Scientist: The target is the bacterial transcriptional repressor SdpR.

Target sequence: MTSPESLAGMFKILSVDTRLRILNLLRERPMCVNALACSLKMTAAAVSQHLRILREAELVTPERRGYFIHYRLNAGKLEEMVREAQTFLGRGEE

Starting binder: SLAKEFVKLLYKLRDKFVKENKGKIKDIYFYVMAFINVVLEAIEKRIKEKPNPKVEELFKEVKEIGENVPPGETLEEVVKKIEKAIKEVLN

Folding the sequences together gives this model.
Amino acid sequence: MTSPESLAGMFKILSVDTRLRILNLLRERPMCVNALACSLKMTAAAVSQHLRILREAELVTPERRGYFIHYRLNAGKLEEMVREAQTFLGRGEE
Amino acid sequence: SLAKEFVKLLYKLRDKFVKENKGKIKDIYFYVMAFINVVLEAIEKRIKEKPNPKVEELFKEVKEIGENVPPGETLEEVVKKIEKAIKEVLN
């Protein structure tokens, strides 16, 4: 059962424009940090900070592809978070 | 020269890659990244066979090219960037 604290933590992670844009780019394909940075017109350092937060939330996973590390969206975790938010926000109207 | 050898290798790798991967990788970004991995693999093999500081520098330059591939860059654009790096680093 999702607590108010857990739900607030989820929204804190997802309420940042940059992090949502990263997740959208990763829906199409895994990407390395510099490719994300180029697409977002940001520094690799700034993107890496957001990726660390997303990885800690299990929303992205690093994966080696040859000589490069790419990040992949964890669609299952994102779907779980959506379900938890829907359950919590909807239970007061039942 | 070493530069000429690596340019010939680059285009040989490009021709083989295009033939072997026709229709297999639809995403242009993954297609280009796969090619750059093939080039890096070949450079690394040469380094292991005969270490050379300039070839090691070339490896780093090509890796940086791969790390900074912009959206929509074509294989031919990447090949030209790598060729330029070969000529600049290896003279």
């Amino acid at each position: 059962m999702t607590s108010p604290e857990s739900l607030a933590g989820m929204f804190k992670i997802l309420s940042v424009d940059t992090r949502l844009r990263i997740l959208n780019l990763l829906r199409e394909r895994p990407m390395c940090v510099n490719a994300l940075a180029c697409s977002l017109k940001m520094t690799a350092a700034a993107v890496s900070q957001h990726l660390r937060i997303l990885r800690e939330a299990e929303l992205v996973t690093p994966e080696r592809r040859g000589y490069f590390i790419h990040y992949r969206l964890n669609a299952g975790k994102l779907e779980e978070m959506v379900r938890e938010a829907q359950t919590f926000l909807g239970r007061g109207e039942e | 020269s070493l530069a000429k050898e690596f340019v010939k290798l680059l285009y040989k790798l490009r021709d083989k890659f295009v033939k072997e991967n026709k229709g297999k990788i639809k995403d242009i970004y993954f297609y280009v990244m796969a090619f750059i991995n093939v080039v890096l693999e070949a450079i690394e093999k040469r380094i292991k066979e005969k270490p050379n500081p300039k070839v090691e520098e070339l490896f780093k330059e090509v890796k940086e090219i791969g790390e900074n591939v912009p959206p929509g860059e074509t294989l031919e654009e990447v090949v030209k960037k790598i060729e330029k790096a070969i000529k600049e680093v290896l003279n």

All structures and binding effects discussed here are computed predictions, not measurements.

Would K63Y make the binder better?

Colleague: Probably not; it is predicted to be far worse. The binder's K63, in helix 3, lies against the target's Y67 and F68, and with tyrosine there the complex has no reliable pose. Lysine's slender, flexible chain may fit beside those rings where another ring cannot.

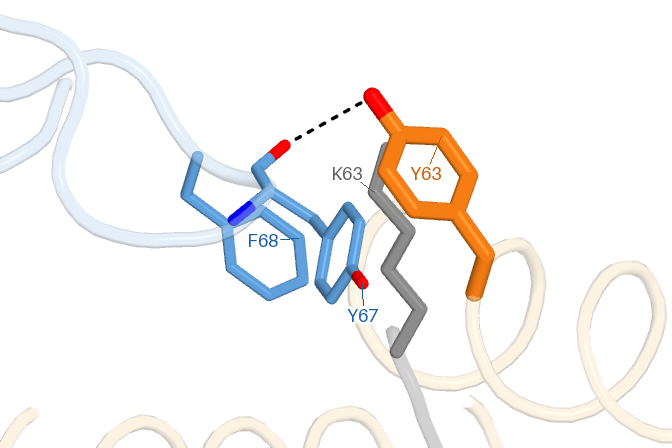
K63Y beside the target's Y67 and F68, with the old side chain gray, the new one orange and target residues blue. In every panel, a dashed line is a polar contact in that particular model; a bond that most other predictions lack is treated as absent in the text.

Scientist: Does K63D bring about stronger binding than that of the running best?

Colleague: No, predicted binding weakens sharply, again without a dependable pose. Aspartate is small, so bulk alone cannot explain both results. Lysine's long hydrocarbon stem, its positive charge or both may be what suits the target's Y67 and F68.

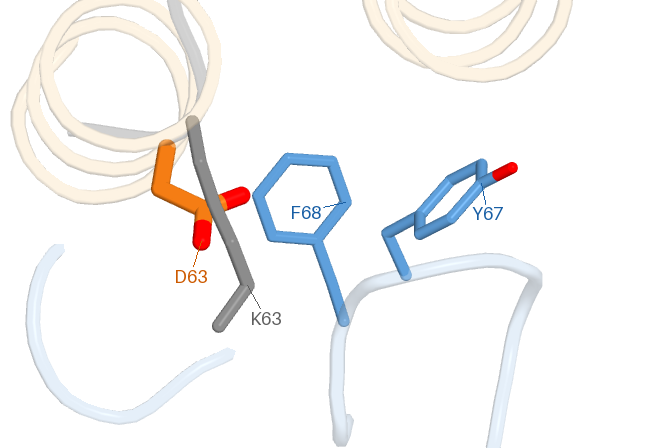
K63D laid onto the earlier design's pose, with the target's Y67 and F68.

Scientist: Would swapping the running best for the E41I variant improve our hit against the target?

Colleague: No, it is predicted to be a lateral change. The binder's E41, in helix 2, only grazes the target's Y67. Isoleucine does pack against that ring, but the added hydrophobic contact brings no evident benefit, so the starting design stays.

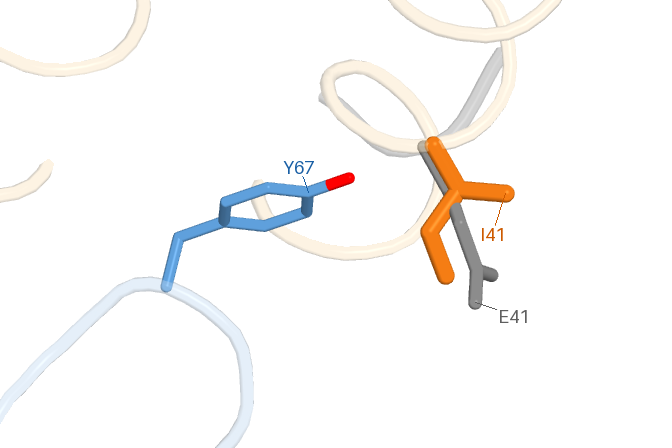
E41I next to the target's Y67.

Scientist: Would the E44I variant bind the target more weakly than the running best, or more strongly?

Colleague: Much more weakly, the prediction says. The binder's E44, a turn further along helix 2, both rests against the target's Y67 and hydrogen bonds to it. Isoleucine cannot make that bond, and the variant has no trustworthy placement. This suggests the tyrosine needs a polar partner here.

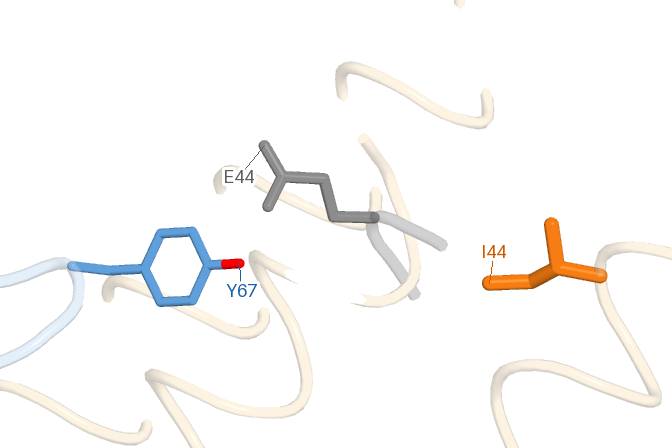
E44I laid onto the earlier design's pose, with the target's Y67.

Scientist: Does binding get worse or better with the V69D variant?

Colleague: Most likely neither, as modelled. The binder's V69 sits in a loop and only brushes the target's A35, as does the aspartate. With so little contact, this position apparently tolerates a switch from hydrophobic to charged.

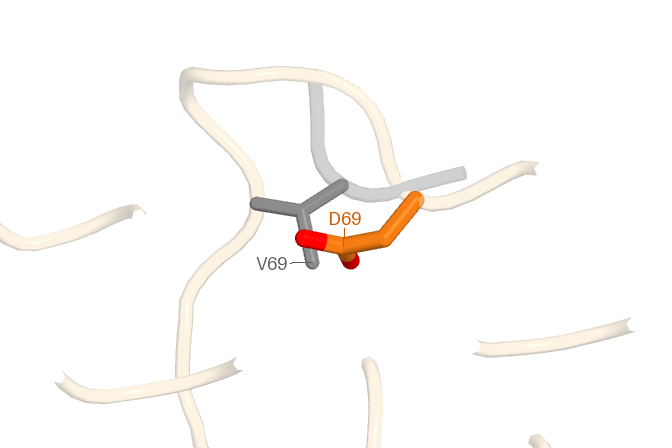
V69D, with no target residue close enough to be drawn.

Scientist: Would E67D make the binder better?

Colleague: Probably not; the prediction looks unchanged. The binder's E67, in helix 3, leans on the target's F68. The shorter aspartate keeps that contact and adds a backbone hydrogen bond to the target's N34, while the binder's F30 picks up the target's H70. Extra contacts do not always add up to a better design, and the substitution is not kept.

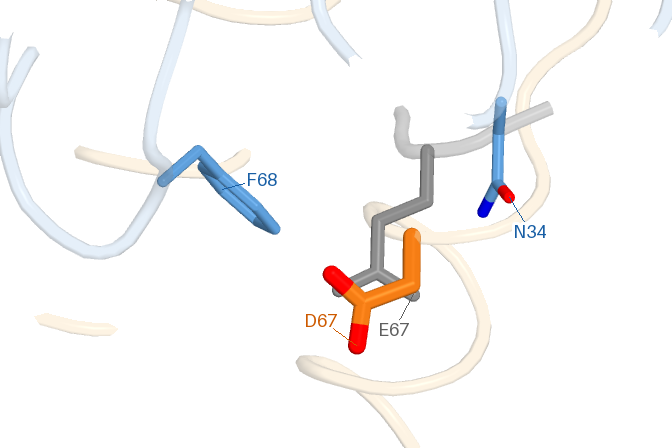
E67D with the target's N34 and F68.

Scientist: Do N37Y and L40W together bring about stronger binding?

Colleague: No, computed binding weakens greatly. Both are in helix 2. The binder's N37 hydrogen bonds to the backbone of the target's R65 and Y67 and packs against its G66 and F68, while the binder's L40 lies on the target's Y67 and F68. The variant has no convincing pose. Two large rings may crowd this site, though their effects cannot be separated.

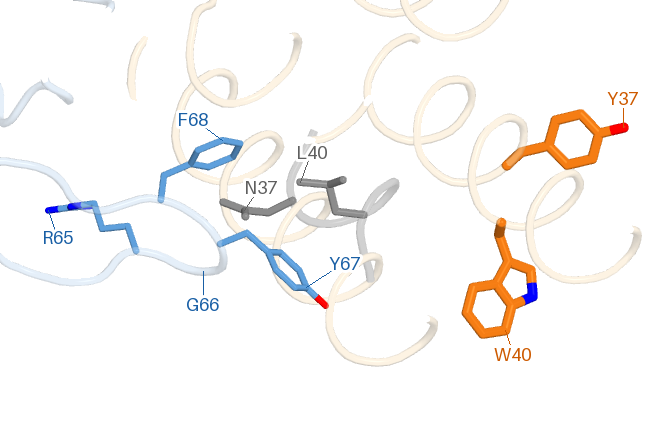
N37Y and L40W laid onto the earlier design's pose, with the target's R65, G66, Y67 and F68.

Scientist: Would swapping in the N37L variant improve our hit?

Colleague: No, a large setback is predicted, with the placement again uncertain. Leucine is close to asparagine in size but has no amide to pair with the backbone of the target's R65 and Y67. That points to the hydrogen bonds as the reason asparagine suits this spot.

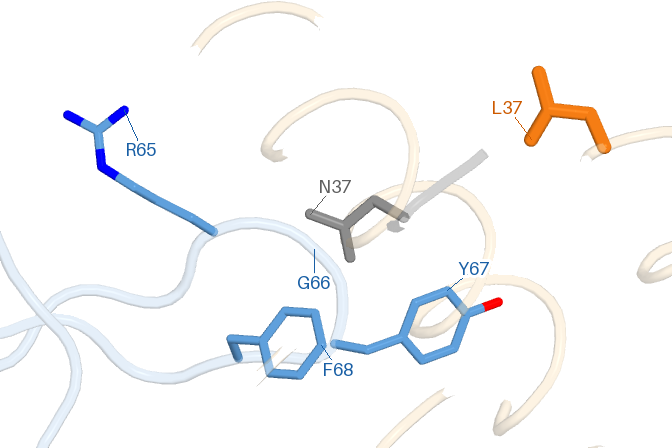
N37L laid onto the earlier design's pose, with the target's R65, G66, Y67 and F68.

Scientist: Would the N37A variant bind more weakly or more strongly?

Colleague: More weakly, by the prediction, though the drop is smaller than with leucine. Alanine also gives up the bonds to the target's backbone and leaves no reliable pose. It is too small to crowd anything, so the lost amide is the likely common cause, with larger replacements perhaps adding a poor fit.

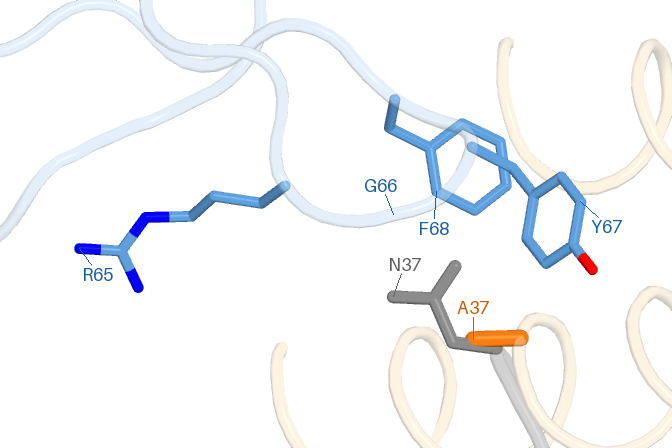
N37A with the target's R65, G66, Y67 and F68.

Scientist: Does binding get worse or better with G66V in the binder?

Colleague: Much worse, as computed. The binder's G66, in helix 3, makes only glancing contact with the target's F68, yet valine leaves the complex without a settled arrangement. Glycine may be providing room for that ring, which a branched side chain would take away.

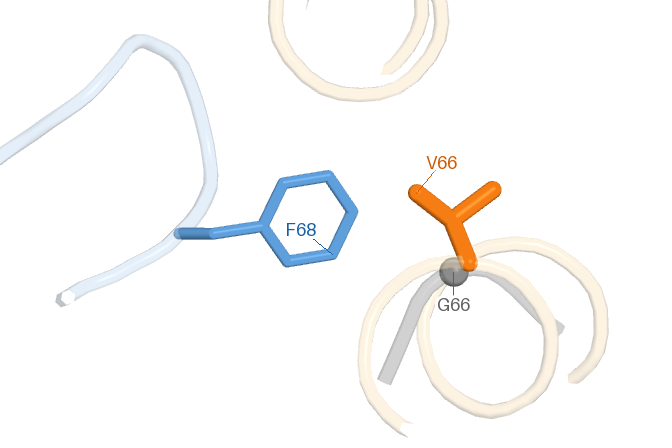
The binder's G66V laid onto the earlier design's pose, with the target's F68.

Scientist: Would F30Y with I36L make the binder better?

Colleague: Probably not; the pair looks neutral in the prediction. Both are in helix 2. Tyrosine at the binder's position 30 covers the target's R29, P30 and R65 just as phenylalanine does, and leucine at 36 takes over isoleucine's contact with the target's F68. These conservative changes seem to preserve the packing, and the running best stays.

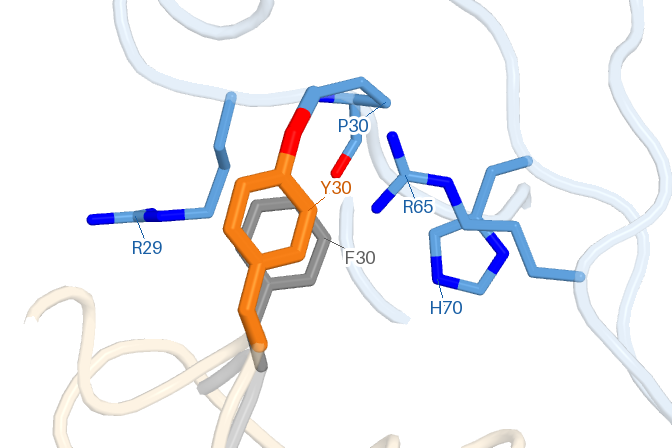
F30Y with the target's R29, P30, R65 and H70.

Scientist: Does F30Y with K63E bring about stronger binding?

Colleague: No, predicted binding falls steeply. No dependable pose remains to show position 30 against the target's R29, P30 and R65, or position 63 against its Y67 and F68. K63E is the likelier cause, since F30Y is tolerated alongside I36L and the other replacements of K63 fare badly, but this variant does not isolate it.

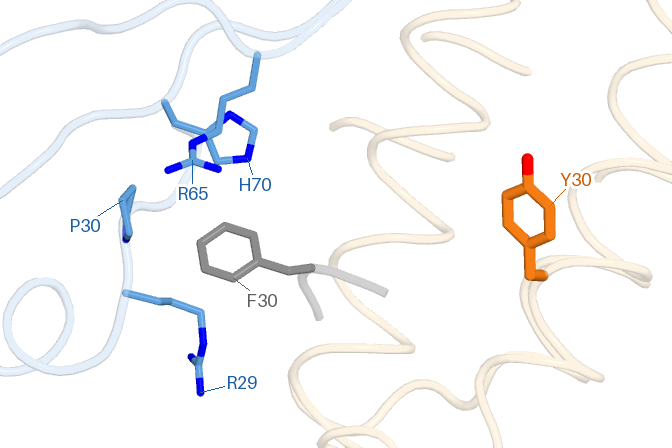
F30Y laid onto the earlier design's pose, with the target's R29, P30, R65 and H70.

Scientist: Would swapping in the D27Q variant improve our hit?

Colleague: No, it is modelled as a sideways move. The binder's D27, in a loop, packs against the target's R29 and forms a salt bridge with it. Neutral glutamine loses the bridge and just skims the target's E28 and R29. The charge pair therefore seems dispensable, perhaps because water competes for it.

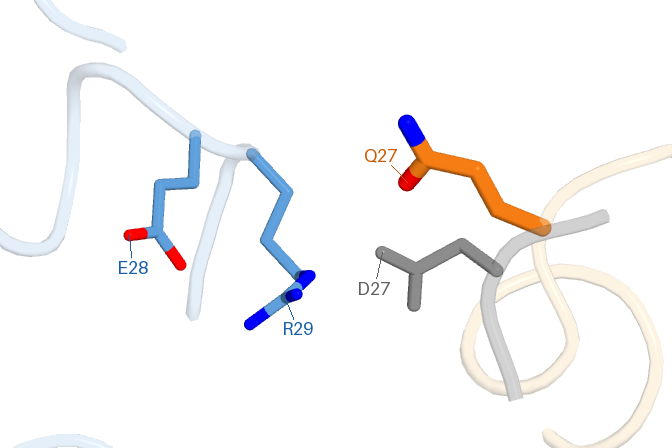
D27Q with the target's E28 and R29.

Scientist: Would the E57K variant bind more weakly or more strongly?

Colleague: More strongly, the prediction says, and it becomes the running best. Position 57 is in the binder's helix 3, and neither residue there touches the target steadily. Elsewhere, the binder's Y29 loses its packing on the target's A35, and the binder's K63 its packing on the target's Y67. The contacts do not explain the gain; the charge reversal may act indirectly.

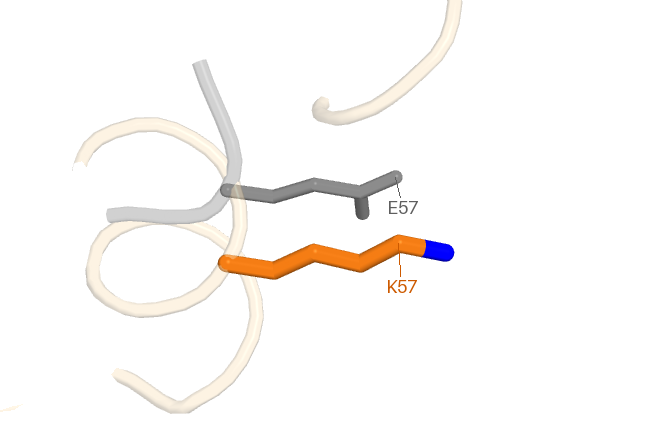
E57K, with no target residue close enough to be drawn.

Scientist: With E57K carried forward, does binding get worse or better on adding Y29M and N37S?

Colleague: Far worse, as predicted. In the running best, the binder's Y29, in helix 2, lies against the target's R29 and hydrogen bonds to its H70. Methionine lacks the ring and hydroxyl, and serine may be too short to replace N37's bonds to the target's backbone. The pose becomes unreliable, and either substitution could be responsible.

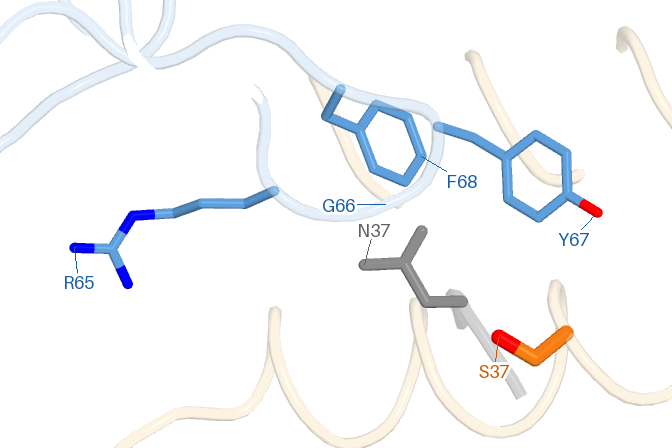
N37S laid onto the earlier design's pose, with the target's R65, G66, Y67 and F68.

Scientist: Would F30L with K50N make the binder better?

Colleague: Probably, yes; it is predicted to be far better and becomes the running best. Leucine at the binder's position 30 keeps the target's R29 and P30 but lets go of its R65. Position 50, in a loop, has no steady target contact before or after. Meanwhile the binder's Y29 trades its hydrogen bond with the target's H70 for one to the backbone of C32, and gains packing on the target's M31 and A35. The smaller leucine may let the tyrosine settle there, but neither substitution is tested alone.

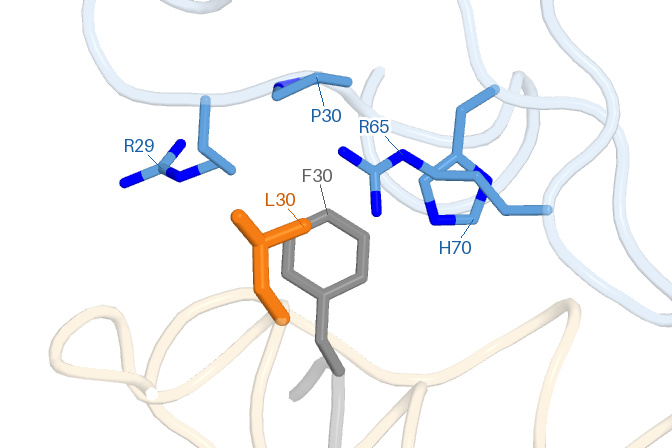
F30L with the target's R29, P30, R65 and H70.

Scientist: On top of those, do Y29L and E41L bring about stronger binding?

Colleague: No, modelled binding weakens greatly. Leucine at the binder's position 29 retains only the target's A35, losing R29, M31 and the bond to C32. The binder's L30 also comes off the target's R29 and P30, and its N68 loses a hydrogen bond to the target's N34, although its P71 gains the target's C38. Position 41 still only grazes the target's Y67. The lost tyrosine is the more plausible cause, though the two changes come together.

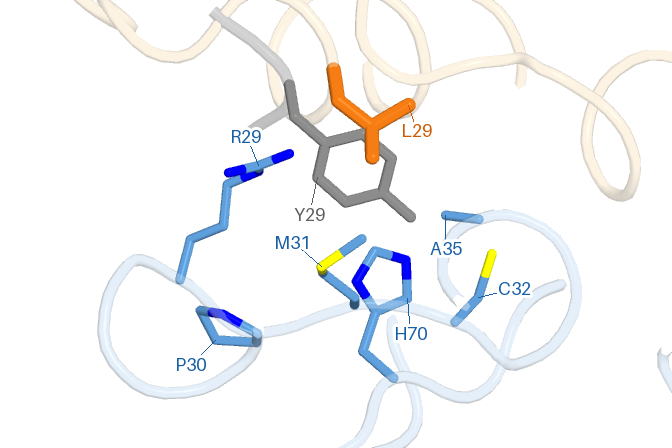
Y29L with the target's R29, P30, M31, C32, A35 and H70.

Scientist: Would swapping in the variant with D27E and K63P improve our hit?

Colleague: No, a major setback is predicted, with no credible pose. In the running best, the binder's D27 pairs with the target's R29, and its K63 once more rests on the target's Y67 and F68. Glutamate preserves the charge, whereas proline removes the long side chain and tends to disrupt helices. I suspect K63P, but it is not isolated.

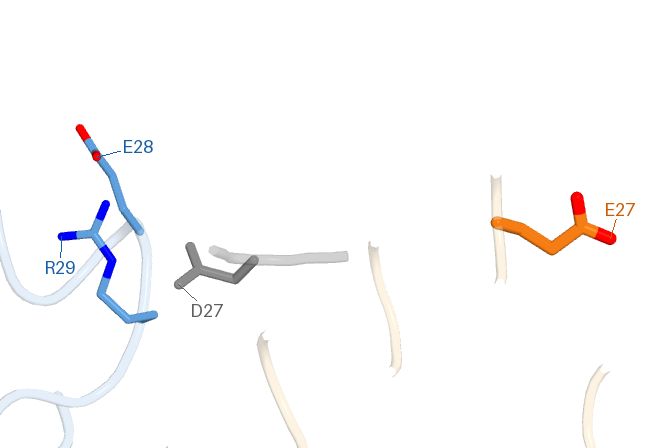
D27E laid onto the earlier design's pose, with the target's E28 and R29.

Scientist: Which design is best overall?

Colleague: The one carrying F30L, K50N and E57K. It is predicted to be far better than the start, with a confidently modelled interface.

Final binder: SLAKEFVKLLYKLRDKFVKENKGKIKDIYLYVMAFINVVLEAIEKRIKENPNPKVEKLFKEVKEIGENVPPGETLEEVVKKIEKAIKEVLN

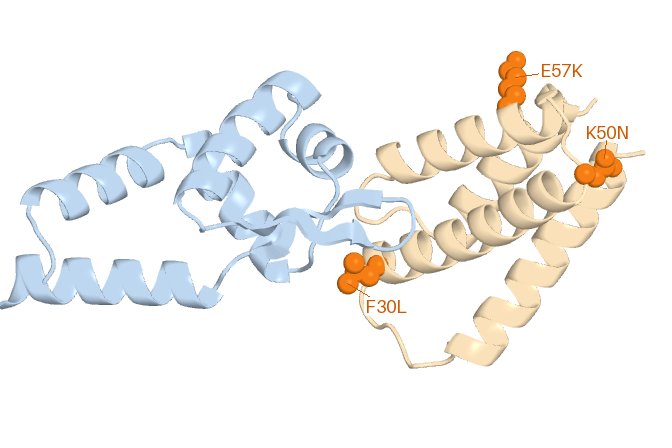
The final complex, with the target pale blue, the binder pale orange and the side chains that differ from the start as orange spheres.

Scientist: What does this target want from a binder?

Colleague: The predictions favor a close fit around the target's R65 to F68. On the binder, that means asparagine at 37 to bond with the target's backbone, glutamate at 44 to bond with the target's Y67, lysine at 63 along the aromatic rings, and glycine at 66, apparently for room. The binder's M33, I36, L40 and F59 supply hydrophobic packing, though their individual worth is untested.

At the target's R29 to A35, the predictions favor tyrosine at the binder's position 29, offering both a ring and a hydrogen bond, beside leucine at 30. Leucine's benefit is seen only together with N50, and lysine at 57 helps without steady contact. Binder positions 27, 41, 67 and 69 each tolerate a change without gaining from it. The predictions argue against trading the hydrogen bonds at 37 or 44 for hydrophobic side chains, putting an aromatic or acidic residue at 63, or adding bulk at 66.